Client: The target is small nuclear ribonucleoprotein Sm D2 from Fagaceae: MEEDVVKNEEEEFNTGPLSVLMMSVKNNTQVLINCRNNKKLLGRVRAFDRHCNMVLENVREMWTEVPKTGKGKKKAHPVNKDRFISKMFLRGDSVIIVLRNPK

The starting antibody Fv, numbered sequentially along each chain (HC and LC), is: VH: QVQLQQSGAELVKPGASVKISCKASGVDFTKGGTNWVKQRPGKGLEWIGQIVPLADFINYNGKFKGKATLTADKSSSTAYMQLSSLSSEDSAVYFCARRSDDLDVQGMAYWGQGTSVTVSS VL: DIQMTQTTSSLSASLGDRVTISCRASQDVYKQLNWYQQKPDGTVKLLIYYASKLLSGVPSRFSGSGSGTDYSLTISNLEQEDIATYFCQQDYGSRATFGGGTKLEIK

Consultant: All structures and binding effects here are inferred by computation, not observed.

Client: What about HC K to G at position 31 with LC Q to D at position 32?

Consultant: HC K31 rests against target N101, and LC Q32 touches target F84 and hydrogen-bonds to its backbone. Predicted affinity hardly changes, so the starting design remains the current lead. Both contacts fade, but the pose shifts, and new HC contacts with target R60 and F84 may compensate.

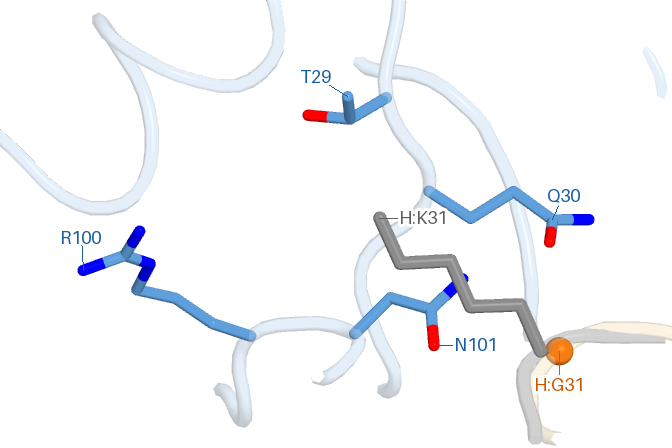
HC K to G at position 31, old side chain gray and new orange, with target residues including Q30 and N101 blue. Only one of the repeated predictions is pictured each time, with dashes for its possible hydrogen bonds; the text follows the consensus of the predictions, so the two can differ.

Client: And HC F to Y at position 57 with D to W at position 104?

Consultant: HC F57 lies against target M62, N80, K81 and D82, while HC D104 forms a salt bridge with target R44. The modelled interaction gets weaker. No reliable pose emerges, so crowding and the lost charge are only possible causes.

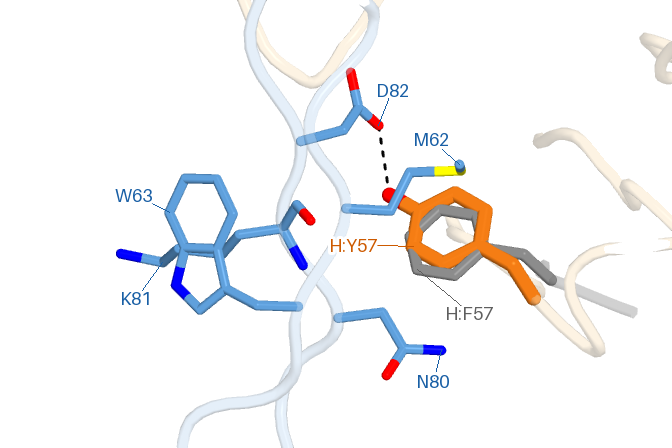
HC F to Y at position 57, near target M62 and N80 to D82.

Client: What does HC P to V at position 53 do?

Consultant: The proline has no lasting target contact. This mutation is expected to enhance affinity and enters the current lead. Valine makes no steady contact either, but LC S94 gains hydrogen bonds to target D82. Removing proline's backbone constraint may let the antibody settle differently.

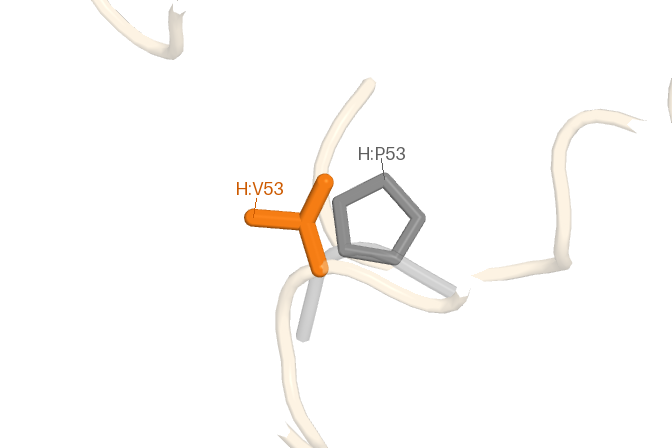
HC P to V at position 53, with no target residue close enough to draw.

Client: How about HC V to I at position 52 with M to L at position 108?

Consultant: HC V52 touches target M62, and HC M108 has no steady partner. The modelled interaction gets stronger, and both mutations carry forward. HC I52 only grazes target L42 and M62, and HC L108 stays off the target, so contacts don't explain the gain.

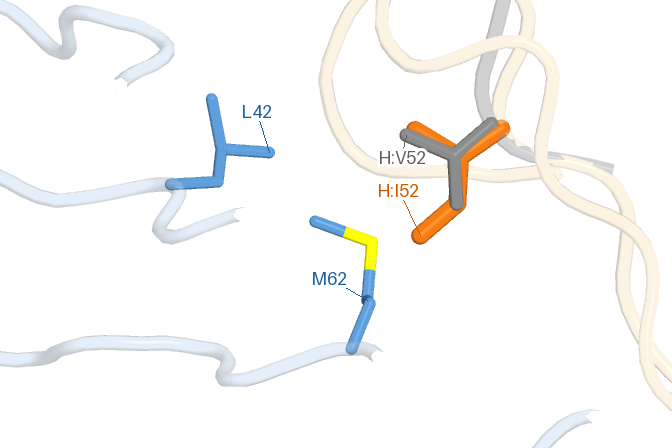
HC V to I at position 52, near target L42 and M62.

Client: And HC A to L at position 55 with I to F at position 58?

Consultant: HC A55 nestles against target L32 and M62, and the two backbones hydrogen-bond to target K40 and N80, respectively. This mutant is expected to reduce affinity greatly. It has no dependable pose; larger side chains may keep the loop from lying against the target's strands.

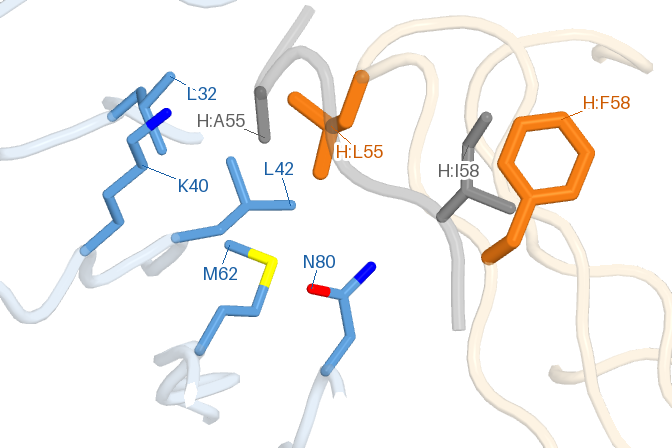
HC A to L at position 55 and I to F at position 58, near target L32, K40, M62 and N80.

Client: What of HC F to V at position 57 with LC D to N at position 91?

Consultant: HC F57 covers the patch around target M62, and LC D91 forms a salt bridge with target R60. The modelled interaction gets far weaker. The pose is uncertain, but losing the ring, the negative charge or both could be responsible.

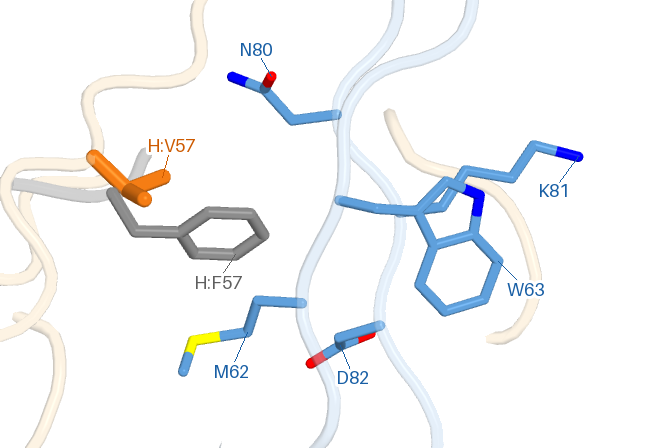
HC F to V at position 57, near target M62 and N80 to D82.

Client: And HC L to Y at position 103 with D to M at position 104?

Consultant: In the current lead, HC L103 touches target T29, Q30 and R44, and both residues hydrogen-bond to target N58. The pair is expected to reduce affinity. Tyrosine keeps only the backbone bond and methionine merely brushes N58, suggesting a cost from lost packing or bonding.

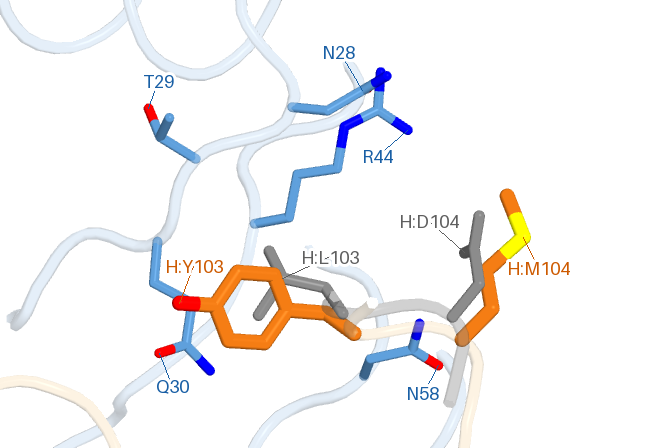
HC L to Y at position 103 and D to M at position 104, near target Q30, R44 and N58.

Client: What about HC T to A at position 30?

Consultant: The threonine skims target N101. Expected affinity stays level, and the current lead stands. Alanine loses that contact, which probably contributes little.

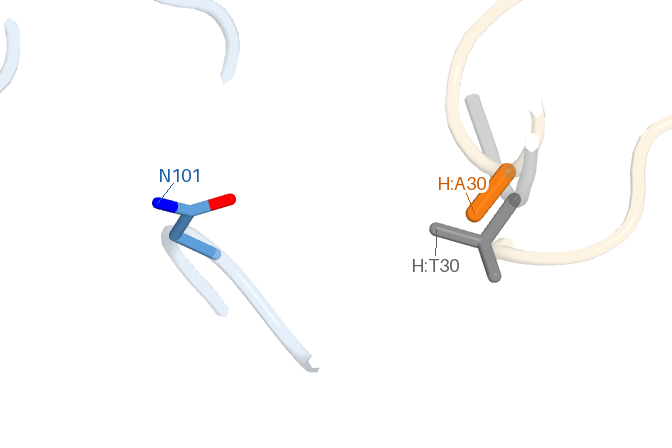
HC T to A at position 30, near target N101.

Client: And HC F to L at position 57 with LC S to N at position 94?

Consultant: HC F57 spans target M62 and N80 to D82; LC S94 touches target K81 and hydrogen-bonds to D82. The modelled interaction weakens sharply. With no trustworthy pose, losing the ring is a suspect, though asparagine may contribute.

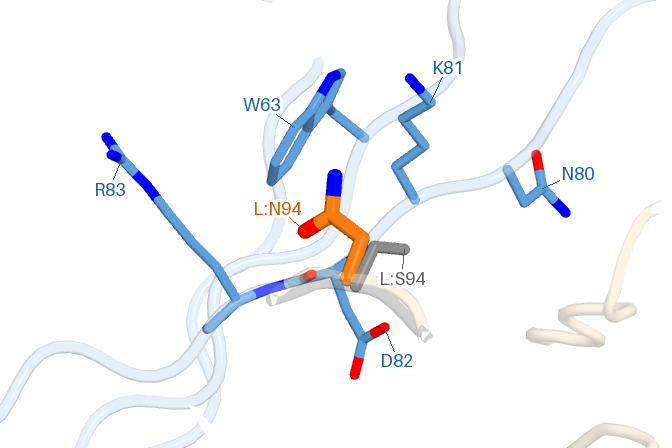
LC S to N at position 94, laid onto the earlier pose, near target K81 and D82.

Client: How does HC N to D at position 59 with L to I at position 103 fare?

Consultant: HC N59 touches target N80 and hydrogen-bonds to D82, while HC L103 meets target T29, Q30 and R44. This mutant is expected to reduce affinity. Isoleucine still packs, and LC Y92 gains a backbone bond to target F84, but HC D59 puts a negative charge beside target D82. Repulsion is the likelier cause.

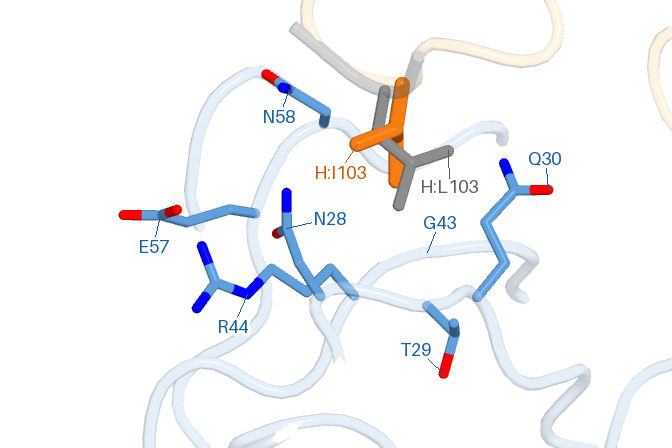
HC L to I at position 103, near target Q30, G43, R44 and N58.

Client: And HC I to L at position 52 with LC S to T at position 94?

Consultant: HC I52 grazes target L42 and M62, and LC S94 makes several hydrogen bonds to target D82. The modelled interaction gets weaker. Leucine keeps the light contacts, while threonine loses the bond to D82's side chain. Either new shape might fit less well.

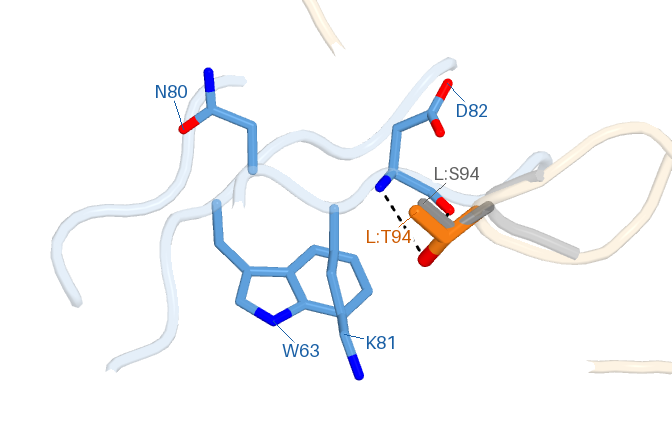
LC S to T at position 94, near target K81 and D82.

Client: What about HC N to R at position 59 with Q to E at position 106?

Consultant: HC N59 bonds to target D82, and HC Q106 leans on target F84. A large reduction in affinity is expected. The pose is unresolved; arginine may be too long despite its complementary charge, or glutamate may suit the nonpolar ring poorly.

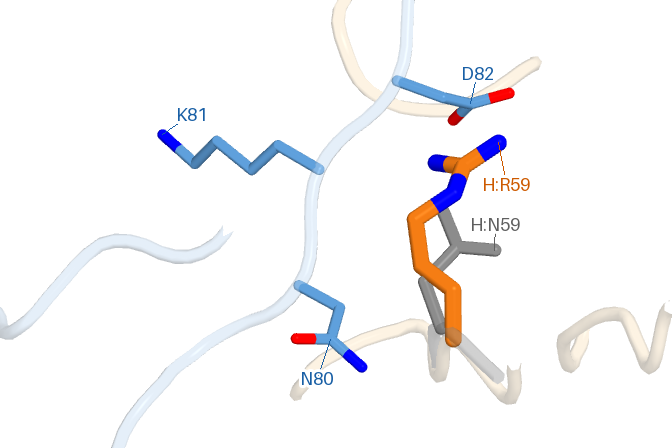
HC N to R at position 59, laid onto the earlier pose, near target N80 to D82.

Client: And HC D to Y at position 28 with LC S to G at position 94?

Consultant: The original residues hydrogen-bond to target N101 and D82, respectively. The modelled interaction holds steady, so neither mutation is kept. Tyrosine rests on target K103, and glycine retains only the backbone-to-backbone bond with D82. Either serine's hydroxyl is dispensable or tyrosine offsets its loss.

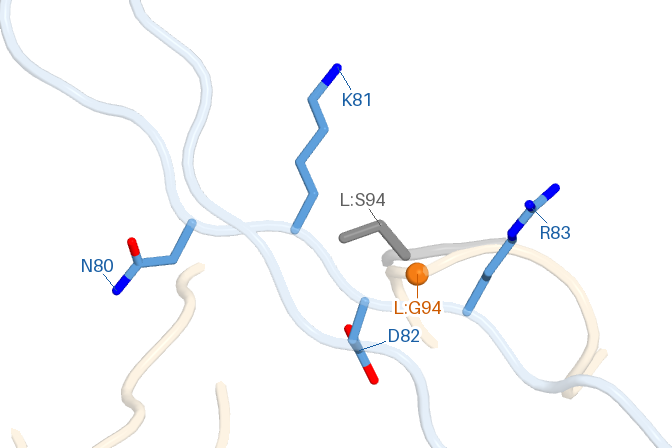
LC S to G at position 94, near target K81 and D82.

Client: What of HC L to I at position 103 with LC Q to V at position 32?

Consultant: HC L103 contacts target T29, Q30 and R44, and LC Q32 contacts target F84. The pair is expected to enhance affinity and joins the current lead. Isoleucine trades T29 for target N28, valine stays on F84, and LC D91 and Y92 gain backbone bonds to target R60 and F84. Nonpolar valine may suit that ring, but neither mutation is tested alone.

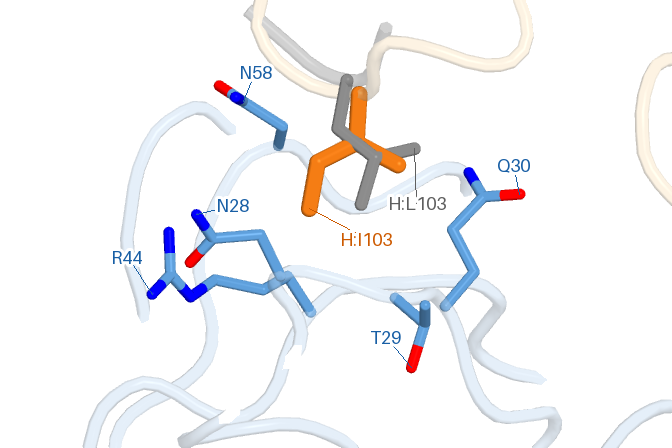
HC L to I at position 103, near target N28, Q30 and R44.

Client: And HC G to Q at position 32?

Consultant: The glycine has no stable target contact. Predicted affinity is essentially unchanged, so glycine stays. Glutamine hydrogen-bonds to target Q30, perhaps only repaying the cost of shedding water.

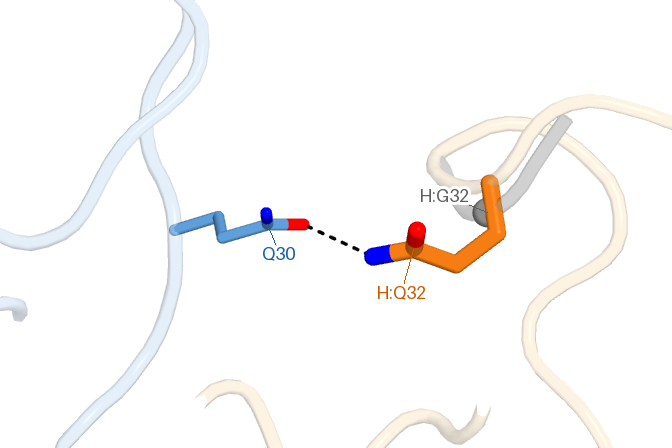
HC G to Q at position 32, near target Q30.

Client: How about HC F to L at position 57 with I to L at position 103?

Consultant: HC F57 bridges target M62 and N80 to D82; HC I103 touches target N28, Q30 and R44. The modelled interaction gets much weaker. HC L57 reaches only M62, HC L103 loses N28, HC A55 leaves target L32, and LC S94 loses bonds to D82. Since earlier leads carry HC L103, the missing ring probably matters most.

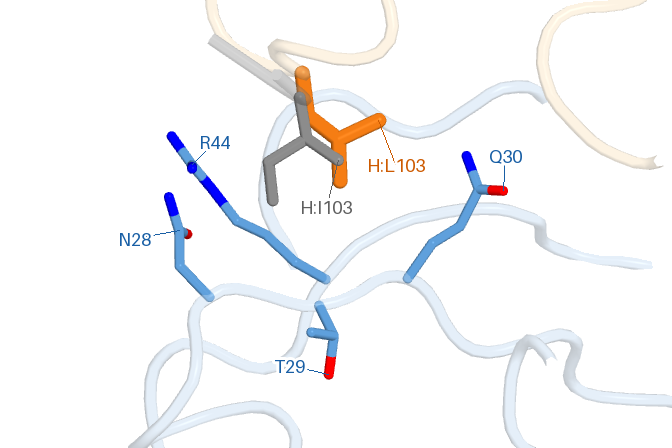
HC I to L at position 103, near target N28, Q30 and R44.

Client: And HC G to Q at position 32 with D to N at position 102?

Consultant: Neither original residue steadily touches the target. Expected affinity is much the same, and the current lead stands. Glutamine again bonds to target Q30, asparagine finds no partner, and HC D104 loses its bond to target N58, possibly cancelling any gain.

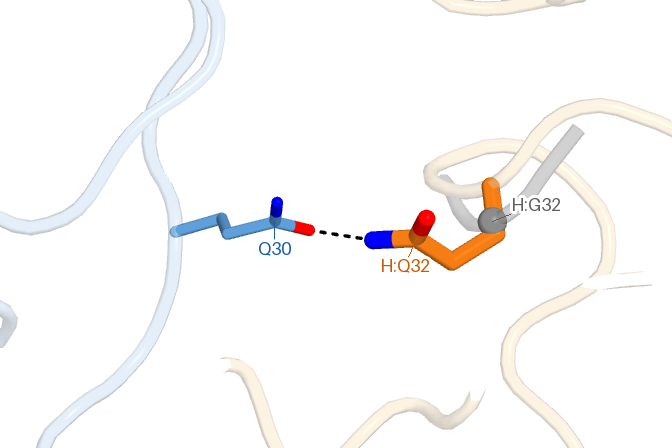
HC G to Q at position 32, beside target Q30.

Client: What about HC I to Y at position 103 with LC G to N at position 93?

Consultant: HC I103 sits against target N28, Q30 and R44, and LC G93 skims target R60 and D82. The modelled interaction is about as strong, so neither is kept. Tyrosine hydrogen-bonds to R44 and asparagine makes only glancing contacts. Bonds to D82 are both lost and gained, so the effects may balance.

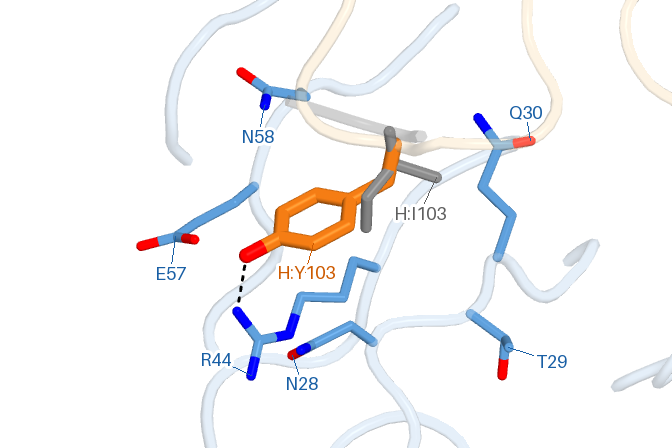
HC I to Y at position 103, near target N28, R44 and N58.

Client: Which design is best overall?

Consultant: The current lead, carrying HC I52, V53, I103 and L108 with LC V32: VH: QVQLQQSGAELVKPGASVKISCKASGVDFTKGGTNWVKQRPGKGLEWIGQIIVLADFINYNGKFKGKATLTADKSSSTAYMQLSSLSSEDSAVYFCARRSDDIDVQGLAYWGQGTSVTVSS VL: DIQMTQTTSSLSASLGDRVTISCRASQDVYKVLNWYQQKPDGTVKLLIYYASKLLSGVPSRFSGSGSGTDYSLTISNLEQEDIATYFCQQDYGSRATFGGGTKLEIK

Its predicted interaction is far stronger than the starting design's, with moderate confidence in the modelled interface.

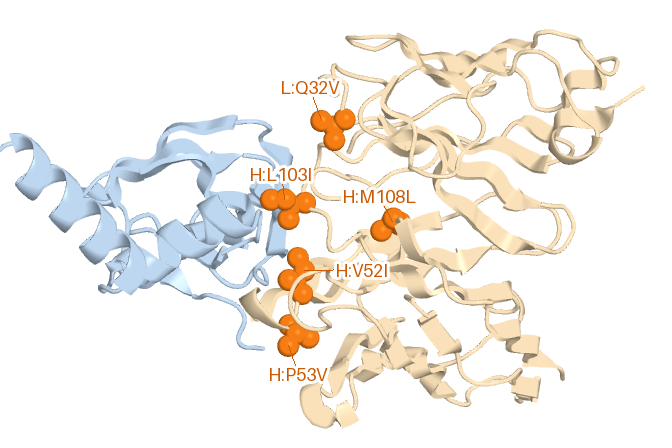
The final complex, target pale blue and binder pale orange, with mutated side chains as orange spheres.

Client: What does this target want from a binder?

Consultant: The predictions favor phenylalanine at HC 57, across target M62 and N80 to D82. Every replacement fares worse, though always alongside another mutation. They also favor keeping small HC A55 by target L32, neutral hydrogen-bonding HC N59 and small LC S94 by target D82, and acidic LC D91 opposite target R60.

Elsewhere they favor a hydrophobic side chain at HC 103 against target Q30 and R44, polar HC D104 by target N58, and uncharged HC Q106 and LC V32 around target F84. Valine in place of proline at HC 53 appears to help indirectly. The paired mutants suggest avoiding extra bulk at HC 55, 58 and 104, and charge at HC 59 or 106.